Interviewer: The target is the S23 ribosomal protein from Bacteroidota, with this sequence: MATGDNKVFDIKERTFLFAKEVIFFVKTVKIERVFMSLFDQLVRSATSVGANVAEGKSGSSRNDFLKFHIIALKSANEATYWLSLIKDTLEVQEKKVDELIEEMEEITKILATIILKNKAASTL

The starting design is a 65-residue minibinder: SELEKQIIAVAKKAMQNFGKIAQVLDEAPEITEEAKKEIAYYQGKAKKNYPELVRLVRAAKKELQ

Predicted complex (target, then binder):
């Protein structure tokens, strides 16, 4: 995960590393059956961020690039929502979850910037 | 359990708001002040669902004890 002084500047790599950190976090939790869907949704949303960034970067059109980054942003909002709920309600390592939330919030800002820049360019 | 079903139902409502935000971003030719207000509206709706989810998850934890 890109923390401290060594930040990853490539959003594709950064979102991939984030998904790995979420998966490692989830593996540390003893998940009661009634809460399985919360963690499933967290993992699905966290991995969707990186998958859609990768699709957008490899796409052949500007509309595909924008579409996939909008989906990535949606997934980032969802992942933050699930992380917050898990932190506030379940017995987890809160410091680890705070680090994940902080990283996802930074990723969200980067994605929003990408979308805004591409919207401006497309109006030409 | 009934609590599990309620958690899923409220979670589905919360996720619909993020879908609405994505739809605004996809359909707007540019991010106007009107689009920003609409995005904030759905962000607020997702936040309104949050206390209900917290209550339901905590209730489900008590059932396990």
């Amino acid at each position: 995960m890109a923390t401290g002084d060594n930040k990853v500047f490539d959003i594709k790599e950064r979102t991939f590393l984030f998904a790995k950190e979420v998966i490692f976090f989830v593996k540390t939790v003893k998940i009661e059956r009634v809460f399985m869907s919360l963690f499933d949704q967290l993992v699905r949303s966290a991995t969707s961020v990186g998958a859609n960034v990768a699709e957008g970067k490899s796409g052949s059109s500007r509309n595909d690039f924008l579409k996939f980054h909008i989906i990535a942003l949606k997934s980032a909002n969802e992942a933050t929502y699930w992380l917050s709920l898990i932190k506030d309600t379940l017995e987890v390592q809160e410091k680890k979850v705070d680090e994940l939330i902080e990283e996802m919030e930074e990723i969200t800002k980067i994605l929003a910037t990408i979308i805004l820049k591409n919207k401006a360019a497309s109006t030409l | 359990s009934e609590l599990e079903k309620q958690i899923i139902a409220v979670a589905k409502k919360a996720m619909q708001n993020f879908g609405k935000i994505a739809q605004v971003l996809d359909e707007a030719p540019e991010i106007t002040e009107e689009a920003k207000k609409e995005i904030a509206y759905y962000q607020g709706k997702a936040k309104k669902n949050y206390p209900e989810l917290v209550r339901l998850v905590r209730a489900a934890k008590k059932e396990l004890q």

How does it sit?

Designer: It lays two helices against a largely helical surface. On helix 1, binder A11, A14, M15 and F18 cover the target patch around E78, Y81 and W82. The connecting loop reaches target L116 and K119, and helix 2 runs back across target Y81, L85 and T89 to F35. All structures and effects here come from a prediction model and its assessment of the interface, not from measurement.

Interviewer: What does N49->A do? That helix 2 asparagine only grazes target Y81.

Designer: Predicted binding is stronger, so this becomes the best design so far, the one each new mutant is built on and compared with. Alanine also just grazes the tyrosine, so the contacts don't explain the gain. Its greater preference for helices may help.

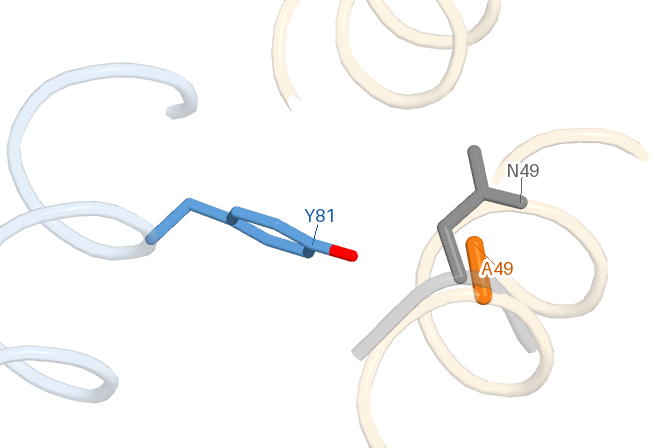
N49->A beside target Y81, with the old side chain gray, the new one orange and target residues blue. Only one of the repeated predictions is pictured each time, with dashes for its possible hydrogen bonds; the description keeps to bonds found in a majority of the models.

Interviewer: How about F18->I + L25->D on helix 1? The phenylalanine lies against target N77, E78 and Y81. The leucine meets target I70 and has a backbone hydrogen bond to target K119.

Designer: The predicted effect is strongly negative, and the binder can't be placed reliably. Losing a broad ring and putting a charge against a hydrophobic residue could both hurt.

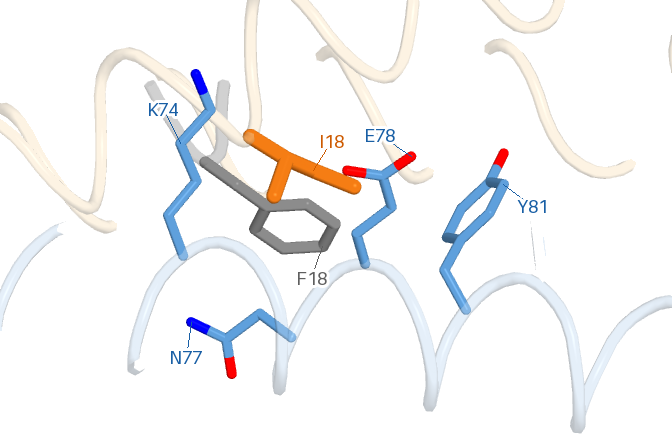
F18->I among target K74, N77, E78 and Y81.

Interviewer: And D26->A, where helix 1 lightly brushes target K67, I70 and K119?

Designer: Predicted binding is essentially unchanged, and the mutation isn't kept. Alanine still skims target I70 and K119. The aspartate's charge apparently adds little, despite the nearby lysines.

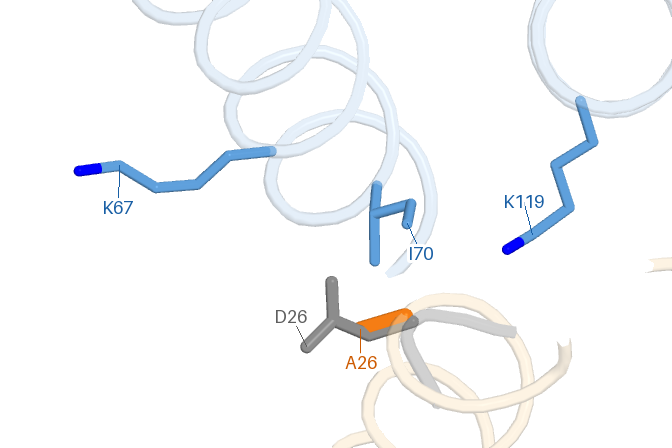
D26->A near target K67, I70 and K119.

Interviewer: D26->M + V57->I changes that same aspartate, plus a helix 2 valine resting on target F35, L85 and T89. What happens?

Designer: This mutant is predicted to bind more tightly, and both mutations carry forward. Methionine settles against target I70 and I71, while isoleucine keeps the valine's partners and adds target L38. Each plausibly buries more hydrophobic surface, though their shares can't be separated here.

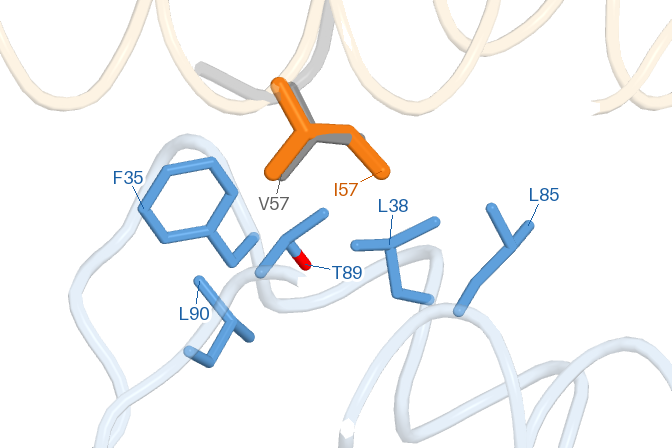
V57->I with target F35, L38, L85, T89 and L90.

Interviewer: What about E30->H + V54->Y? The loop glutamate hardly reaches target T123, and the helix 2 valine sits against target T89.

Designer: Predicted binding is far weaker, with no dependable arrangement of the two chains. Tyrosine may be too bulky for the valine's space, but the histidine could also contribute.

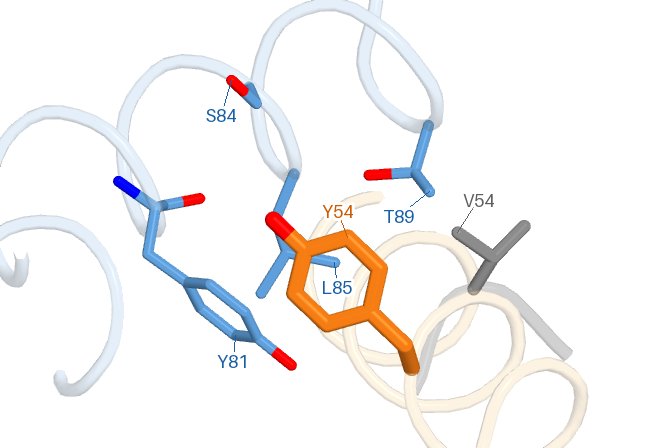
V54->Y laid onto the earlier design's pose, with target Y81, S84, L85 and T89.

Interviewer: Take F18->Y + A22->L. The phenylalanine covers target N77, E78 and Y81, and the alanine, a turn along, touches target K74.

Designer: That pair is predicted to bind much more weakly. Tyrosine retains only target Y81, while leucine meets target L73 and K74. Other contacts shift, with binder M15, L25 and M26 losing target W82, I70 and I71 respectively. The added bulk may push helix 1 out of its fit.

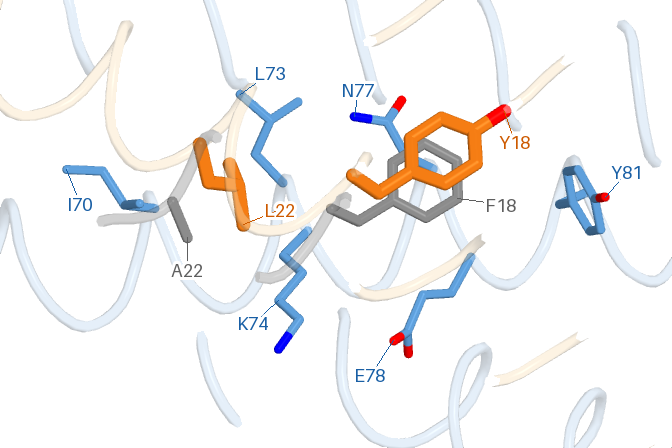
F18->Y + A22->L with target I70, L73, K74, N77, E78 and Y81.

Interviewer: How does I31->N + L53->S fare? The loop isoleucine leans on target L116 and K119, and the helix 2 leucine on target Y81 and L85.

Designer: It has a large negative predicted effect. Asparagine keeps only target L116. Serine still touches target L85 and hydrogen bonds to target Y81, but that tyrosine loses its bonds to the backbone of binder A46 and Y50. New polar contacts seem a poor trade for those bonds and the hydrophobic cover.

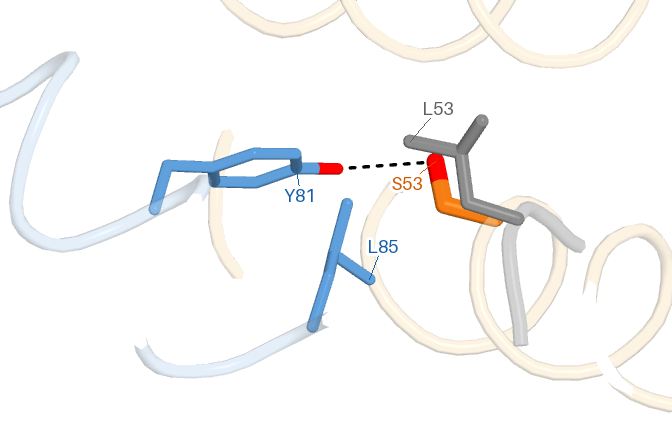
L53->S beside target Y81 and L85.

Interviewer: What does P29->E + I57->V do? The loop proline skims target K119 and T123, and the isoleucine nestles among target F35, L38, L85 and T89.

Designer: The predicted effect is about neutral, so the best design so far keeps P29 and I57. Glutamate only brushes target K119, and valine trades target L38 for L90. This suggests binder M26 supplies much of the earlier paired gain, unless the glutamate masks a loss here.

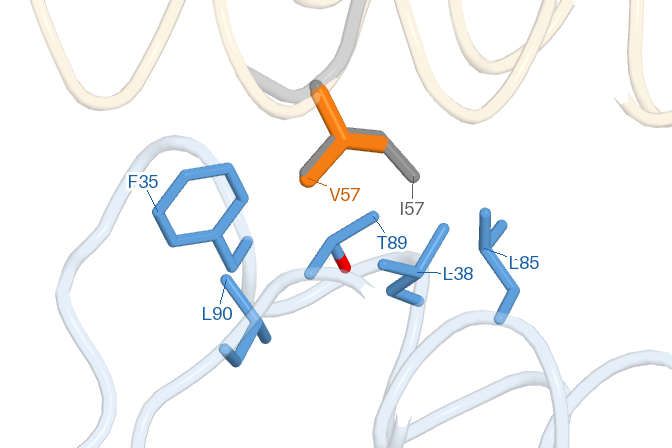
I57->V with target F35, L38, L85, T89 and L90.

Interviewer: And N17->L, at a helix 1 position with no lasting target contact?

Designer: Predicted binding is weaker. Leucine doesn't engage the target either. Binder I31 loses target L116, while binder A60 and L64 gain target V34 and F35, and these distant shifts offer no clear explanation.

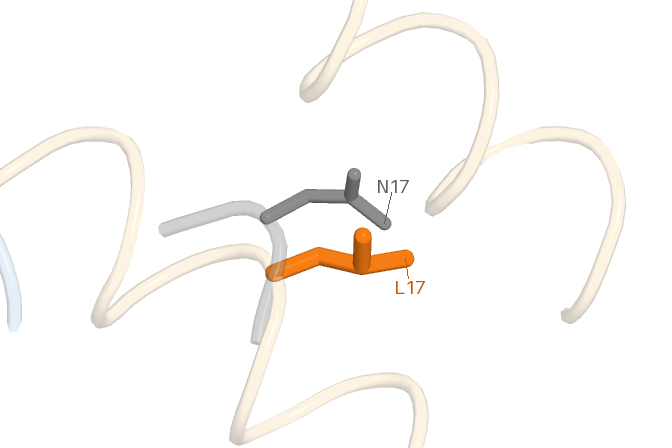
N17->L, with no target residue close enough to be drawn.

Interviewer: What comes of I7->K + A46->K? The helix 1 isoleucine grazes target L38, and the helix 2 alanine's backbone hydrogen bonds to target Y81.

Designer: The mutant is predicted to bind far more weakly, and its placement is uncertain. Long, charged side chains may be hard to accommodate beside that leucine or that ring.

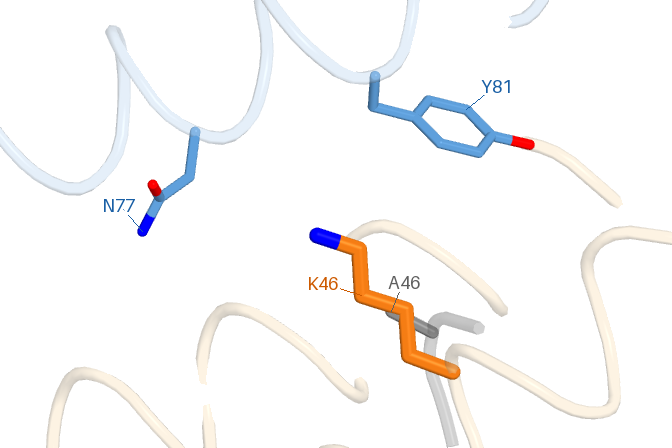
A46->K near target N77 and Y81.

Interviewer: Then I7->R + F18->V, changing the isoleucine near target L38 and the ring on target N77, E78 and Y81?

Designer: Predicted binding is much weaker, and no trustworthy complex emerges. Valine is probably too short to replace the ring, and arginine may be unwelcome near a hydrophobic residue.

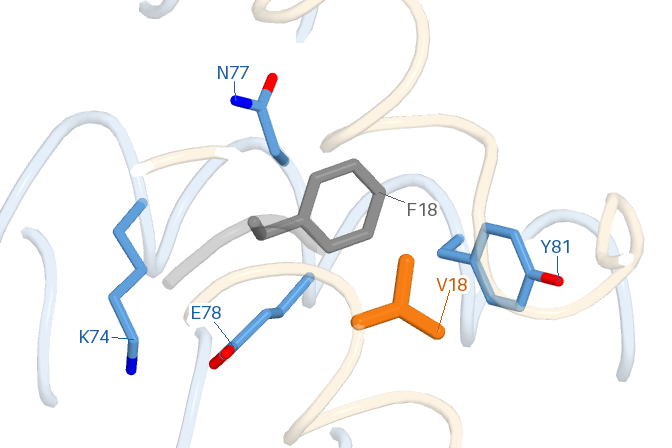
F18->V laid onto the earlier design's pose, with target K74, N77, E78 and Y81.

Interviewer: What about F18->K alone, putting lysine where the ring meets target N77, E78 and Y81?

Designer: The predicted effect is sharply negative, and the binder finds no reliable position. This single mutation shows that position 18 matters in itself. Any attraction to target E78 apparently can't make up for the lost aromatic surface.

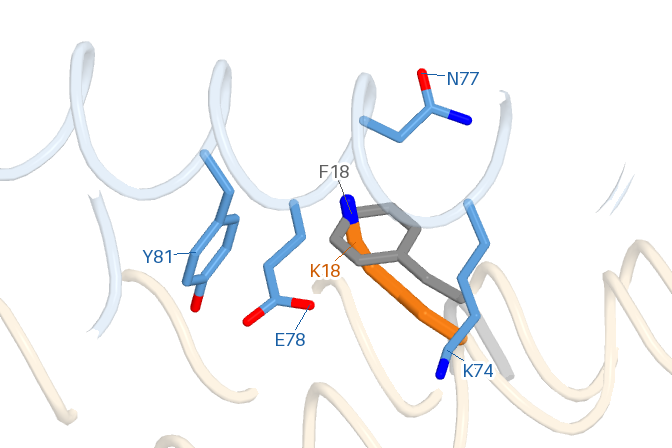
F18->K among target K74, N77, E78 and Y81.

Interviewer: And F18->R + I31->L, replacing that same ring and the loop isoleucine against target L116 and K119?

Designer: It is predicted to bind far more weakly, with too uncertain a fit to read contacts. Given the lysine result, arginine is the likelier cause, though leucine isn't tested alone.

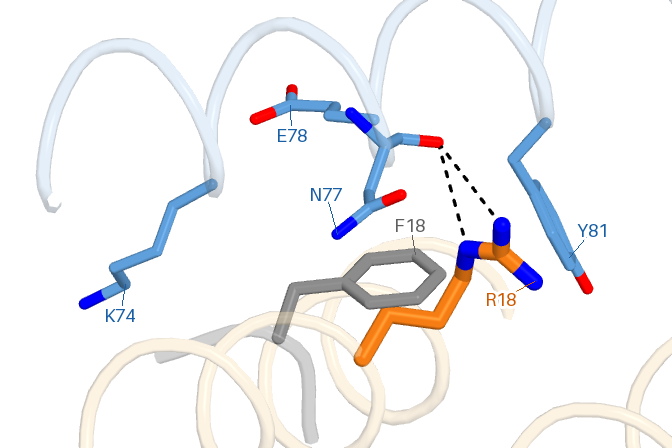
F18->R among target K74, N77, E78 and Y81.

Interviewer: How does Y50->E fare? This helix 2 tyrosine lies across target Y81, S84 and L85. It hydrogen bonds to target D88 and the backbone of target S84 and L85, while its own backbone bonds to target Y81.

Designer: Predicted binding is weaker. Glutamate only rests against target Y81, with all those hydrogen bonds gone, and binder R58 loses its bond to the backbone of target D88. A negative charge near that aspartate may add to the cost.

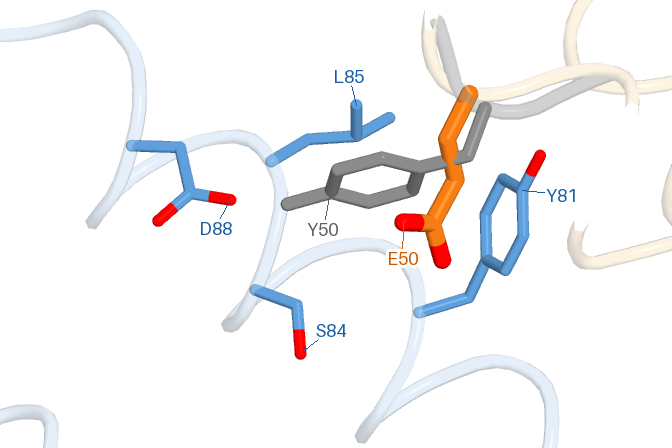
Y50->E with target Y81, S84, L85 and D88.

Interviewer: What about A11->S, where the helix 1 alanine sits against target W82?

Designer: The predicted effect is positive, and serine joins the best design so far. It still touches the tryptophan. Binder A60 and L64 pick up target V34 and F35, while binder I8 leaves target S37. The helices may settle differently, but N17->L gains those same contacts, so they alone don't explain it.

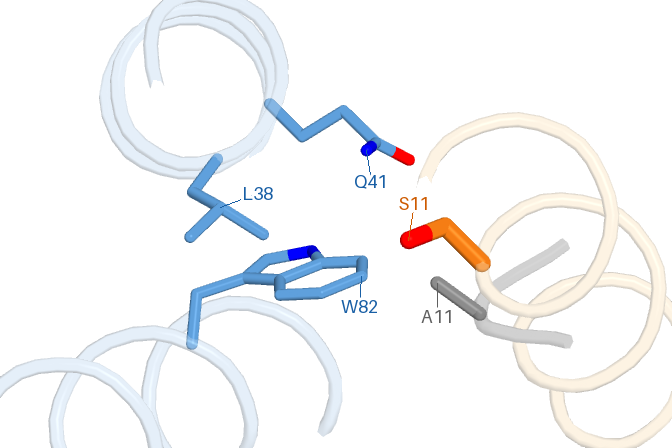
A11->S near target L38, Q41 and W82.

Interviewer: And F18->V + R58->G? The ring still covers target N77, E78 and Y81, and the helix 2 arginine now just brushes target D88.

Designer: This mutant is predicted to bind more weakly. Valine reaches only target E78, glycine makes no lasting contact, and binder K61 loses target L90. The missing ring probably hurts, and glycine may also loosen the helix.

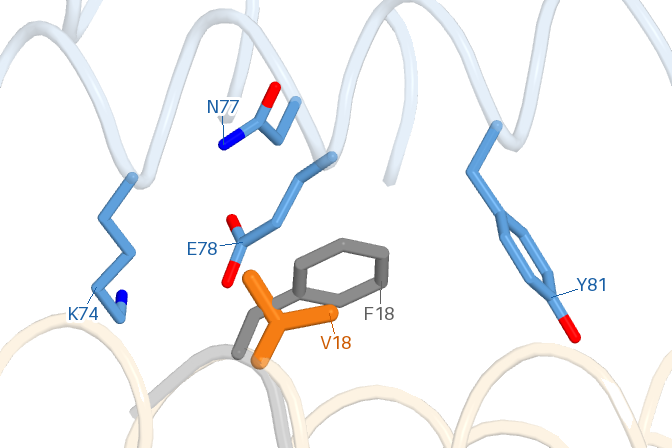
F18->V among target K74, N77, E78 and Y81.

Interviewer: What happens with Y50->H, at the tyrosine spanning target Y81, S84, L85 and D88?

Designer: The predicted effect is negative. Histidine touches target L85 and D88 and preserves the hydrogen bonds with target Y81 and D88, but not those to the backbone of target S84 and L85. Glutamate loses these too, which suggests tyrosine's reach and hydroxyl matter.

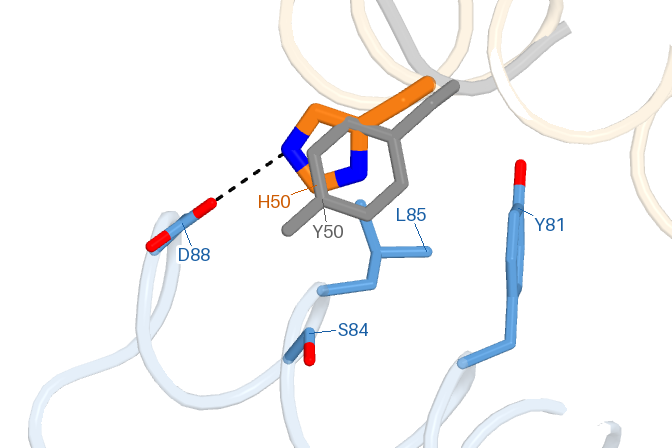
Y50->H with target Y81, S84, L85 and D88.

Interviewer: How about A46->L + A60->I on helix 2? The first alanine's backbone bonds to target Y81, and the second alanine rests on target V34 and F35.

Designer: Predicted binding is weaker. Leucine keeps the bond and also leans on target Y81, while isoleucine keeps both partners. Binder M15 exchanges target Y81 for Q41, so the extra bulk may disturb the fit, though neither mutation can be singled out.

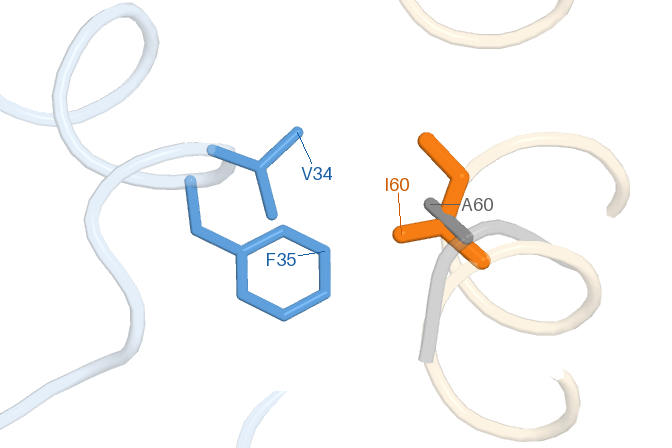
A60->I beside target V34 and F35.

Interviewer: Which design is best overall?

Designer: The one carrying A11->S + D26->M + N49->A + V57->I. It has a confidently modelled interface and is predicted to bind far more tightly than the start. Its sequence is: SELEKQIIAVSKKAMQNFGKIAQVLMEAPEITEEAKKEIAYYQGKAKKAYPELVRLIRAAKKELQ

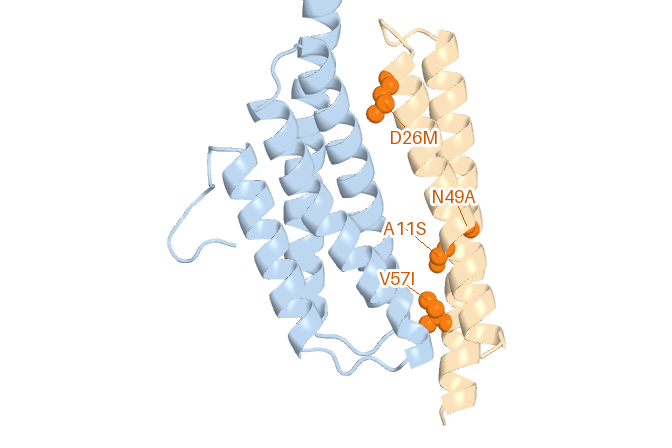
The whole final complex, with the target pale blue, the binder pale orange and side chains that differ from the start as orange spheres.

Interviewer: So what does this target want from a binder?

Designer: The predictions favor two aromatic anchors around target Y81: phenylalanine at binder position 18, and tyrosine at 50 with its hydrogen bonds to target S84, L85 and D88. Hydrophobic side chains extend the interface, with binder L25 and M26 at target I70, binder L53 at target Y81 and L85, and isoleucine or probably valine at binder 57 against target F35. The binder's loop holds target K119 through I31 and the A28 backbone. Serine at binder 11 and alanine at 49 are favored for less clear reasons.

The predictions argue against replacing either anchor or putting leucine at binder 17. From paired mutations, and so less certainly, they also disfavor charges at binder 7, 25 and 46, polar residues at 31 and 53, glycine at 58, and extra bulk at 22, 46, 54 and 60.